# Shaping a minibinder against Phasin protein

The target is Phasin protein from Enterovirga.

Target sequence: MVNLDSFTKLSREGADAALKSFTALSTGAQAVTSESVDYVKRSFEAGQKASEQLLGAKTLDVAMQIQGDYLRSSYEGLVAQTAKMGQLAVSVAKDAAAPLETLMAKPTVS

Starting binder sequence: SIVTEILKEYLEYFEEQGDPGAETAAEIVEVALEILEEADSPLSQAIAADLGMPAVNHYPFYLVVKRILNGDDDDDEEEKKNNN

Here is the predicted structure of the unmutated complex.
Amino acid sequence: MVNLDSFTKLSREGADAALKSFTALSTGAQAVTSESVDYVKRSFEAGQKASEQLLGAKTLDVAMQIQGDYLRSSYEGLVAQTAKMGQLAVSVAKDAAAPLETLMAKPTVS
Amino acid sequence: SIVTEILKEYLEYFEEQGDPGAETAAEIVEVALEILEEADSPLSQAIAADLGMPAVNHYPFYLVVKRILNGDDDDDEEEKKNNN
């Protein structure tokens, strides 16, 4: 009777799939965090630069142009970052699910 | 989180200023901090930063517009005298 061998193989394959899924989640969480930190740094630097330009503005037209350009760039950056984070989250979910889907699709009968 | 620390520093700064522009910026930063407190995840941190950083820039814009349009504060009084 080789049911023990089949159980041992399934258990090892399940452990391997769980490890790969956890690694993908861990790697994905690190990527999301790193991208968020990078975005915050870029956003802060852009805001600081715009603030320095604003404080030097001598007319309302110049101040409005500087602020309008900053807000437009910030909005475009927000849209791009939201799309990037959304695609990153989907990619992480796919990577984490793939090992489990492979396990779930495998025959378990000996 | 790093976003929380940054926004808290700005909130303290704005609360010390006391003018209407700083009060507006502080209120928006407080909303961003509430988002972070309720959902402390990397995605919610990025969203809060996207709300908070433009609000931080609102204060310099307020100061410049106020300076250009009227300067009713005591600090600007002297320059108006020299126009005549």
């Amino acid at each position: 009777m080789v049911n023990l061998d089949s159980f041992t193989k399934l258990s090892r394959e399940g452990a391997d799939a769980a490890l790969k899924s956890f690694t993908a989640l861990s790697t994905g969480a690190q990527a999301v965090t790193s991208e968020s930190v990078d975005y915050v740094k870029r956003s802060f630097e852009a805001g600081q630069k715009a603030s320095e330009q604003l404080l030097g503005a001598k007319t309302l037209d110049v101040a409005m142009q500087i602020q309008g350009d900053y807000l437009r760039s910030s909005y475009e950056g927000l849209v791009a970052q939201t799309a990037k984070m959304g695609q990153l989250a989907v990619s992480v979910a796919k990577d984490a699910a793939a090992p489990l889907e492979t396990l779930m699709a495998k025959p378990t009968v000996s | 989180s790093i976003v929380t620390e940054i926004l808290k520093e700005y909130l303290e700064y704005f609360e010390e200023q006391g003018d209407p522009g700083a009060e507006t910026a502080a209120e928006i930063v407080e909303v961003a901090l509430e988002i972070l407190e309720e959902a402390d995840s990397p995605l919610s941190q990025a969203i809060a930063a996207d709300l908070g950083m433009p609000a931080v820039n609102h204060y310099p814009f307020y100061l410049v517009v106020k300076r250009i349009l009227n300067g009713d504060d005591d600090d600007d009084e002297e320059e108006k005298k020299n126009n005549n």

Every structure and binding outcome described here is a computational prediction, not a measurement.

## The binder's third helix

The first design changes Ala49 to Ser in helix 3, and the predicted verdict is detrimental. Neither it nor the starting binder settles into a reliable pose, so contacts cannot explain the difference. The starting binder remains the incumbent, the best design so far and the base for the next.

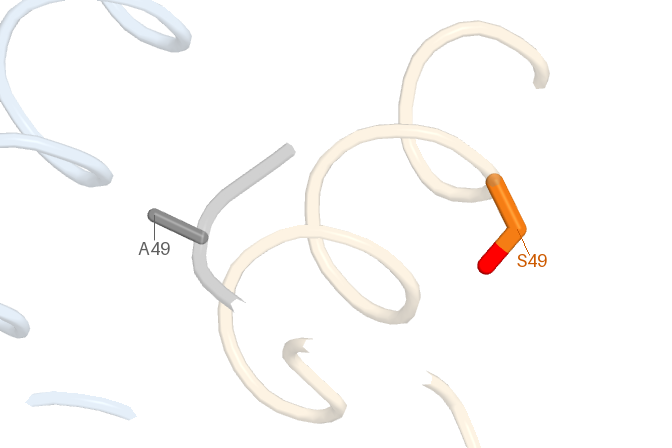
Ala49 to Ser, with the old binder laid onto the new pose, the old side chain gray and the new one orange; target residues, blue elsewhere, are too distant to appear. These views use one predicted model apiece and draw its polar contacts as dashes; the text follows the consensus of the predictions, so the two can differ.

Modeled next are Phe61 to Leu and Leu63 to Ile, farther along helix 3, and together they appear to impair binding. Both positions stay hydrophobic, but there is again no trustworthy pose to interpret, and the pair is dropped.

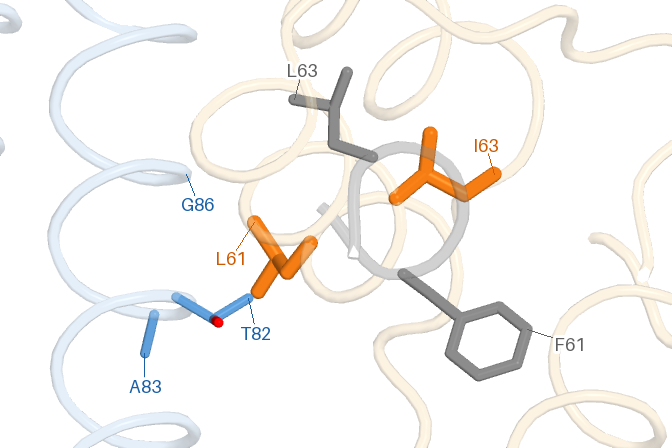
Phe61 to Leu and Leu63 to Ile, with the old binder laid onto the new pose near target Thr82, Ala83 and Gly86.

Ala49 to Ser with Pro54 to Ile, both in helix 3, is expected to raise affinity greatly. A defined pose emerges: binder Ser49 rests against target Val40 and Phe44 and makes a backbone hydrogen bond to target Ser43, while binder Ile54 meets target Tyr70 and Leu71. Since Ser49 alone is unfavorable, the gain points to Ile54. Proline lacks the amide hydrogen that a helix uses for bonding, so isoleucine plausibly steadies the helix while adding hydrophobic surface. Both replacements enter the incumbent.

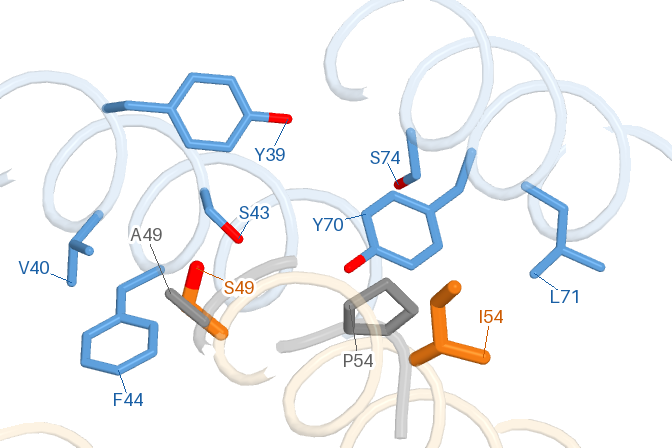
Ala49 to Ser and Pro54 to Ile, with target Val40, Ser43, Phe44, Tyr70 and Leu71.

For Phe61 to Ser in helix 3 with Asp75 to Glu in a loop, the computed verdict is strongly detrimental. In the incumbent, Phe61 lies against target Leu54, Ala63, Met64 and Gln67, whereas Asp75 has no lasting contact. The new design has no reliable pose. A small polar serine probably cannot cover this mostly hydrophobic patch, although the two replacements are not tested apart.

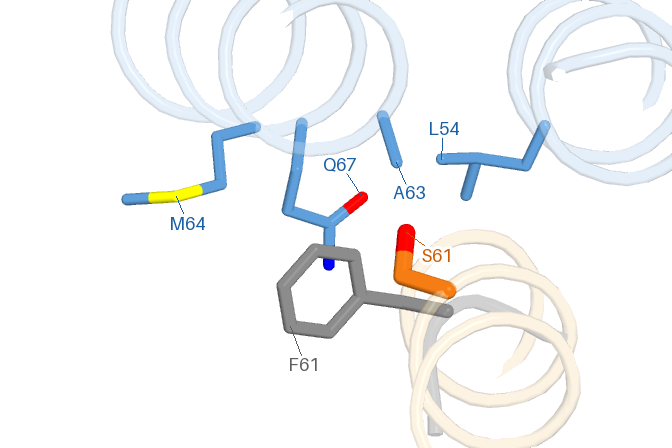
Phe61 to Ser, laid onto the incumbent's pose beside target Leu54, Ala63, Met64 and Gln67.

The next model carries Ser49 to Tyr and Val65 to Gly in helix 3, and it appears to impair binding severely. The incumbent's Ser49 sits against target Val40 and Phe44, and its Val65 against target Leu60, but the new design cannot be placed with confidence. Tyrosine may be too bulky, while glycine removes a hydrophobic side chain and tends to loosen helices. Either could be responsible.

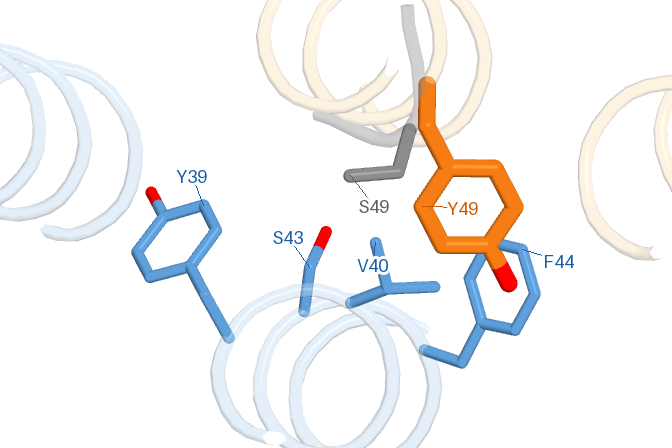
Ser49 to Tyr, laid onto the incumbent's pose beside target Tyr39, Val40, Ser43 and Phe44.

Asp50 to Phe with Asn57 to Lys, in the middle of helix 3, is expected to lower affinity sharply. In the incumbent, Asp50 hydrogen-bonds to target Tyr39 and Ser43, and Asn57 to target Ser51 and Gln67. With both replaced, no dependable pose remains. Phenylalanine cannot supply such bonds and lysine is long and charged, which suggests that at least one site needs its short polar group.

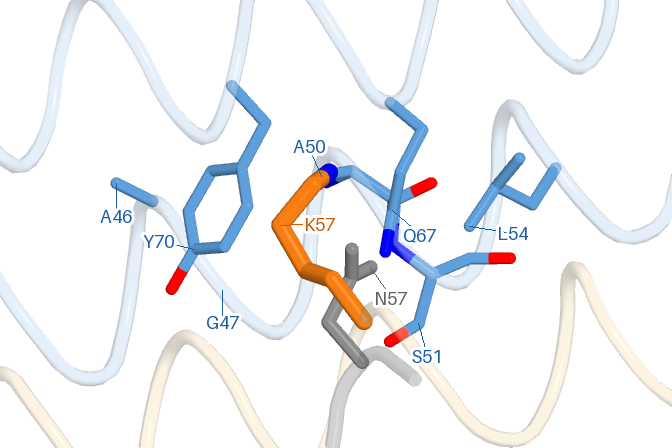
Asn57 to Lys, laid onto the incumbent's pose near target Gly47, Ser51, Gln67 and Tyr70.

## Around target Phe44 and the binder's first helix

With Ile6 to Thr in helix 1 and Glu78 to Lys in a loop, the predicted effect is inconsequential. Threonine, branched like isoleucine, keeps the contact with target Phe44, and binder position 78 engages the target with neither charge. Binder Met53 gains a backbone hydrogen bond to target Tyr70 without evident benefit, and the incumbent stays.

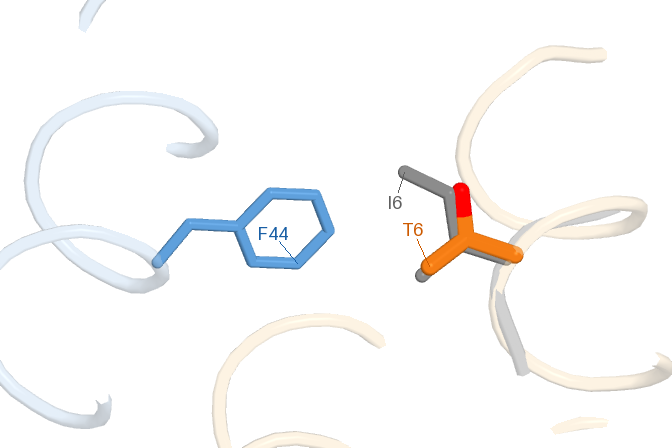
Ile6 to Thr beside target Phe44.

What is modeled here is Ile6 to Tyr with the loop replacement Asp75 to Phe, and it appears to leave binding about the same. Binder Tyr6 gives up target Phe44 and only grazes target Val40, while binder Phe75 finds no steady partner. Binder Ser49 gains a hydrogen bond to target Ser43. Position 6 seems tolerant, but neither replacement is kept.

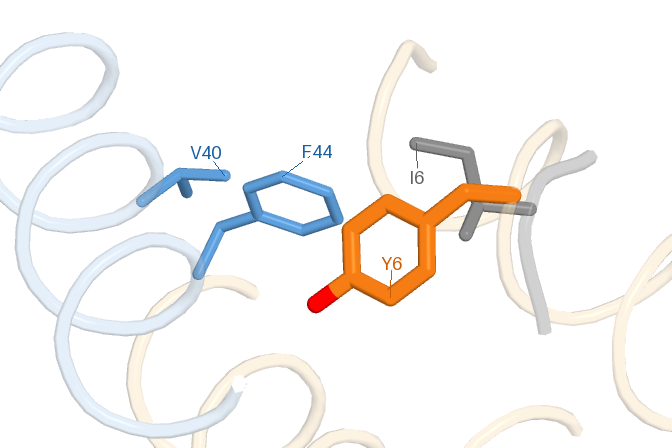
Ile6 to Tyr with target Val40 and Phe44.

Met53 to His in helix 3 is expected to lower affinity greatly. The flexible methionine lies over target Phe44 and Gly47, where glycine's lack of a side chain leaves room. Histidine still touches Phe44 and hydrogen-bonds to target Ser43, but leaves Gly47. Binder Val3 and Ile6 also lose target Val40 and Phe44, and binder Ser49 loses its backbone bond. The rigid polar ring probably upsets more packing than its new bond repays.

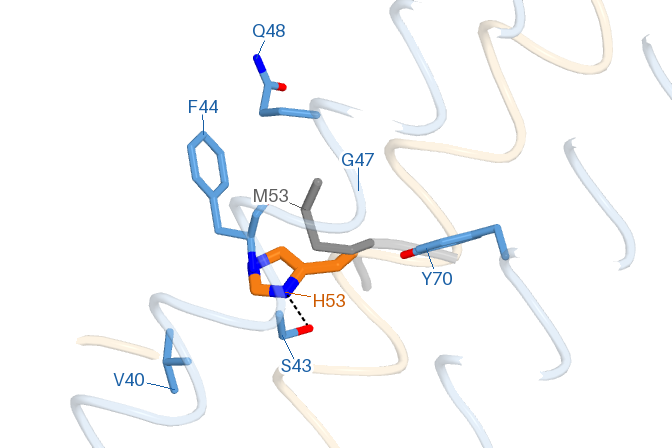
Met53 to His among target Val40, Ser43, Phe44 and Gly47.

For Tyr10 to Phe in helix 1, the computed verdict is beneficial. Neither residue holds a steady contact with the target, so the contacts do not explain the gain. Removing the hydroxyl might suit the binder's own packing, though that is conjecture. Phe10 joins the incumbent.

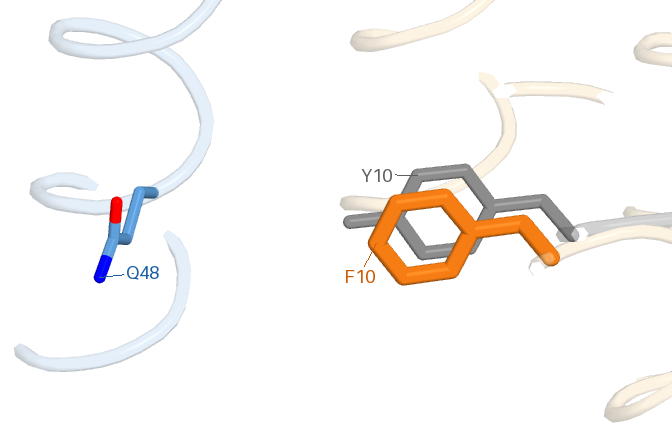
Tyr10 to Phe with target Gln48.

## The two ends of the binding helix

Ala46 to Gln, early in helix 3, appears in the model to leave binding essentially unaffected. Alanine touches target Tyr39; glutamine also reaches target Ser36 and Gln81, hydrogen-bonding to the latter. Meanwhile target Ser36 trades a hydrogen bond with binder Gln45 for a backbone one with binder Pro42. New polar contacts may only repay the cost of shedding water, and Ala46 stays.

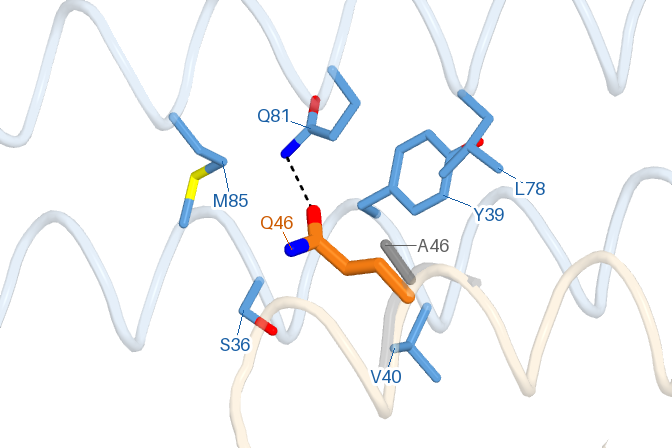
Ala46 to Gln with target Ser36, Tyr39 and Gln81.

Pro60 to Ala with Val64 to Ala, late in helix 3, is expected to raise affinity. Binder Ala60 keeps proline's contacts with target Ser51 and Leu55 and adds target Leu54. Binder Ala64 loses valine's contact with Leu55 and only brushes Leu54, while binder Leu63 now reaches Leu55. Exchanging another helical proline for a good helix former is an attractive explanation, but neither replacement is tested alone. Both are carried forward.

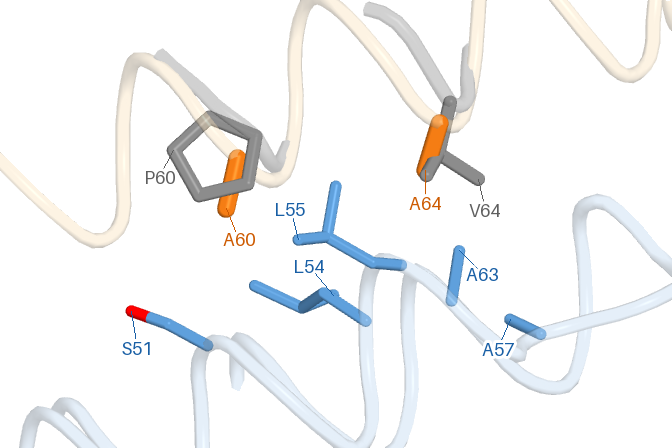
Pro60 to Ala and Val64 to Ala with target Ser51, Leu54 and Leu55.

For Leu63 to Gly with Ala64 to Val, the predicted effect is negligible. Binder Gly63 lets go of target Leu55, while the restored Val64 meets target Leu54 and Leu55, so the changes may offset each other. Binder Asn57 also loses a hydrogen bond to target Ser51. The incumbent is unchanged.

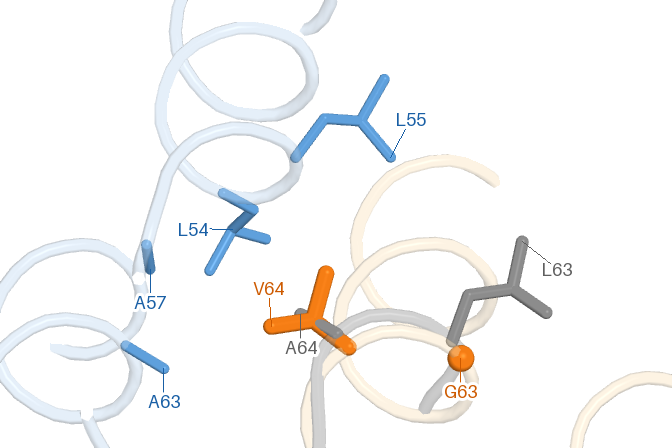
Leu63 to Gly and Ala64 to Val with target Leu54, Leu55, Ala57 and Ala63.

Modeled in this case are Gln45 to Asp and Val56 to Leu in helix 3, and they appear to leave binding much as it is. Before and after, binder position 45 only skims target Ser36 and Val40, and position 56 target Ser51. Such marginal sites plausibly tolerate changes of charge or size. Binder Leu63 slips off target Leu55 at no clear cost, and neither replacement is kept.

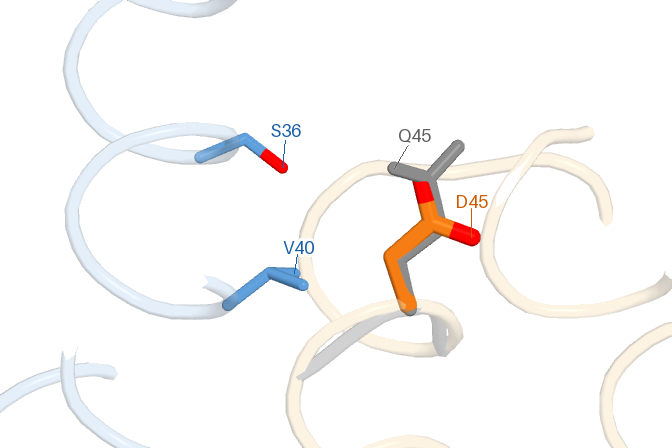
Gln45 to Asp with target Ser36 and Val40.

## Polar and hydrophobic sites along the binding face

Asn57 to His is expected to lower affinity sharply. The incumbent's Asn57 hydrogen-bonds to the backbone of target Gly47 and Ser51 and to the Ser51 side chain. Histidine keeps the packing against target Ser51, Leu54 and Tyr70 and adds target Ala50 and Gln67, but hydrogen-bonds only to Gln67. Binder Leu63 also loses target Leu55. The compact amide seems to fit the target backbone in a way the ring cannot copy.

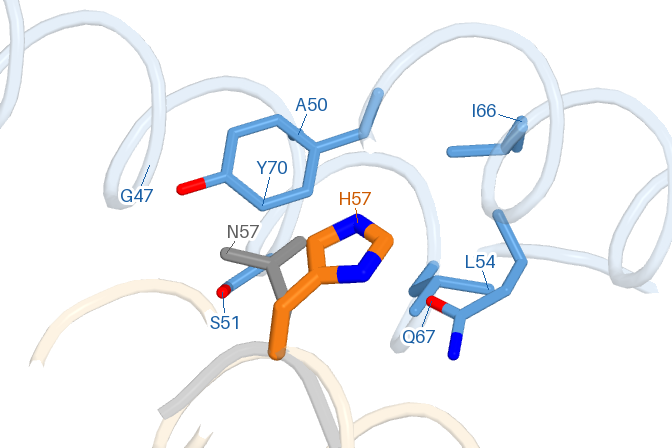
Asn57 to His among target Gly47, Ala50, Ser51, Leu54, Gln67 and Tyr70.

For Ala64 to Asp, the computed verdict is strongly detrimental. Alanine makes only glancing contact with target Leu54, yet with aspartate the binder has no reliable pose. Since alanine and valine are both accommodated, the likely problem is a charge beside the target's Leu54 and Leu55. Even a light contact can restrict the chemistry allowed.

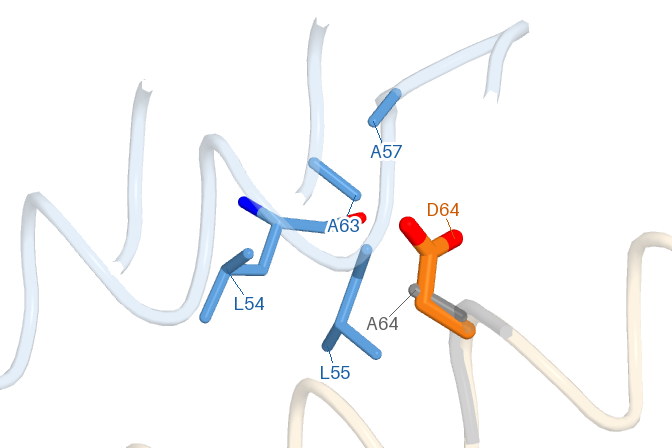
Ala64 to Asp, laid onto the incumbent's pose near target Leu54, Leu55, Ala57 and Ala63.

The next model carries Asp50 to Ile, which appears to impair binding severely. Isoleucine lies against target Tyr39 and Ser74 but cannot make aspartate's hydrogen bonds to target Tyr39 and Ser43. Binder Ser49 also loses target Phe44. Together with the earlier design containing Phe50, this suggests that these target hydroxyls need a polar partner.

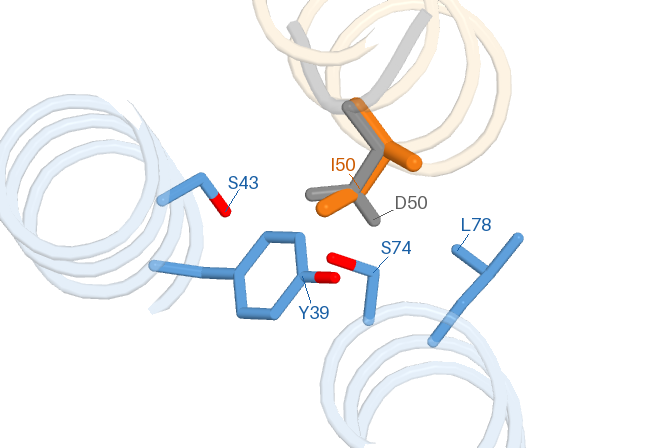
Asp50 to Ile with target Tyr39, Ser43, Ser74 and Leu78.

Met53 to Val with Asn57 to Phe is expected to reduce affinity greatly. Binder Val53 touches target Ser43 and Phe44 but, like histidine, misses target Gly47. Binder Phe57 spreads onto target Ala50, Ile66 and Gln67 without any of asparagine's hydrogen bonds. Elsewhere, binder Phe10 and Ala64 gain packing while Val3, Ser49 and Ala60 lose some. Either replacement could be at fault, and the added hydrophobic surface does not seem to compensate.

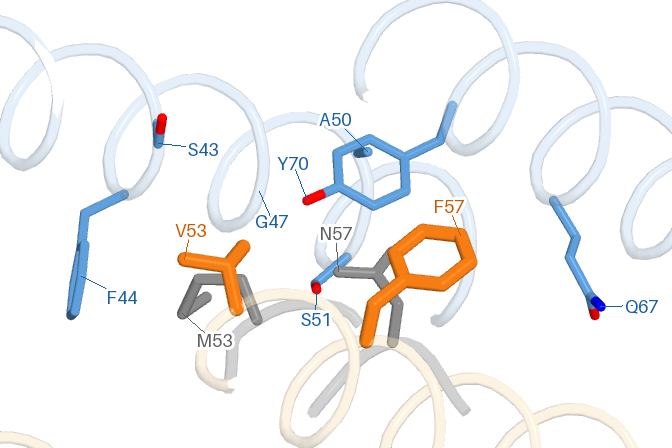
Met53 to Val and Asn57 to Phe with target Ser43, Phe44, Gly47, Ser51, Gln67 and Tyr70.

For Leu43 to Gln with Ile47 to Val, early in helix 3, the predicted effect is inconsequential. Binder Gln43 turns a packing contact with target Thr82 into a hydrogen bond, and the smaller Val47 still reaches target Leu78. Keeping both partners may explain the tolerance. Binder Asn57 again loses its bond to the target's Ser51 side chain without evident penalty, and the incumbent stays.

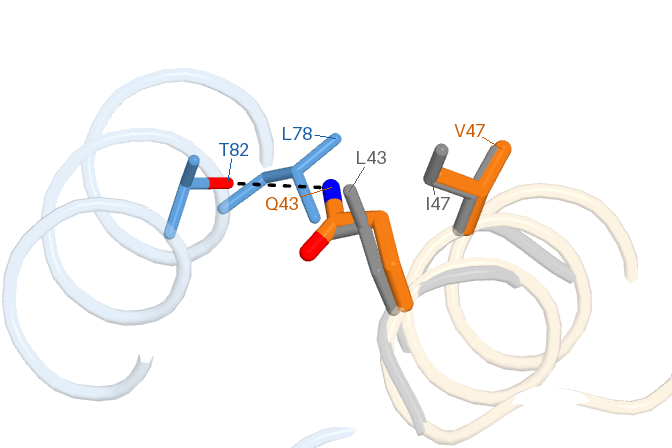
Leu43 to Gln and Ile47 to Val with target Leu78 and Thr82.

## The whole interface

The best design overall carries Tyr10 to Phe, Ala49 to Ser, Pro54 to Ile, Pro60 to Ala and Val64 to Ala. It is predicted to bind far better than the start, with a confidently modeled interface.

Final binder sequence: SIVTEILKEFLEYFEEQGDPGAETAAEIVEVALEILEEADSPLSQAIASDLGMIAVNHYAFYLAVKRILNGDDDDDEEEKKNNN

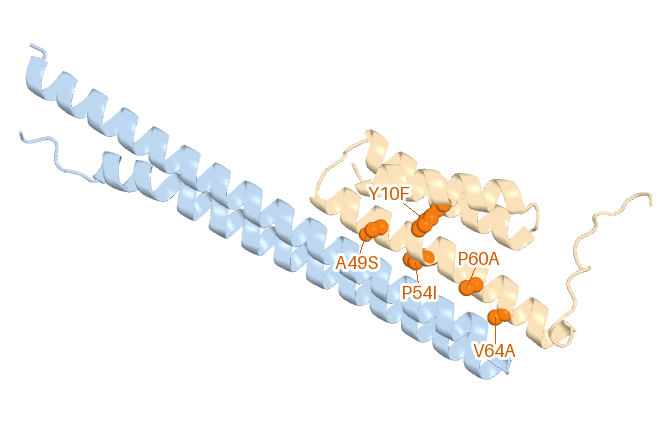
The final complex, with the target pale blue, the binder pale orange and side chains that differ from the start as orange spheres.

The predictions favor a long binding helix with two short polar side chains at its center: Asp50 for target Tyr39 and Ser43, and Asn57 for the target backbone at Gly47 and Ser51. Around these they favor hydrophobic residues: a flexible Met53 over target Phe44 and Gly47, Ile54 against target Leu71 and, on evidence from paired replacements, Phe61 on the patch around target Met64 and Val65 against target Leu60. Small residues suit binder positions 49 and 60, alanine or valine suits 64, and phenylalanine is preferred to tyrosine at 10. Binder positions 6, 43, 45, 46, 47, 56 and 63 appear more forgiving.

The models argue against proline at binder position 54 and perhaps 60, a negative charge at 64, and possibly bulk at 49. They also disfavor trading the fit of Asp50, Met53 or Asn57 for new contacts elsewhere on the target.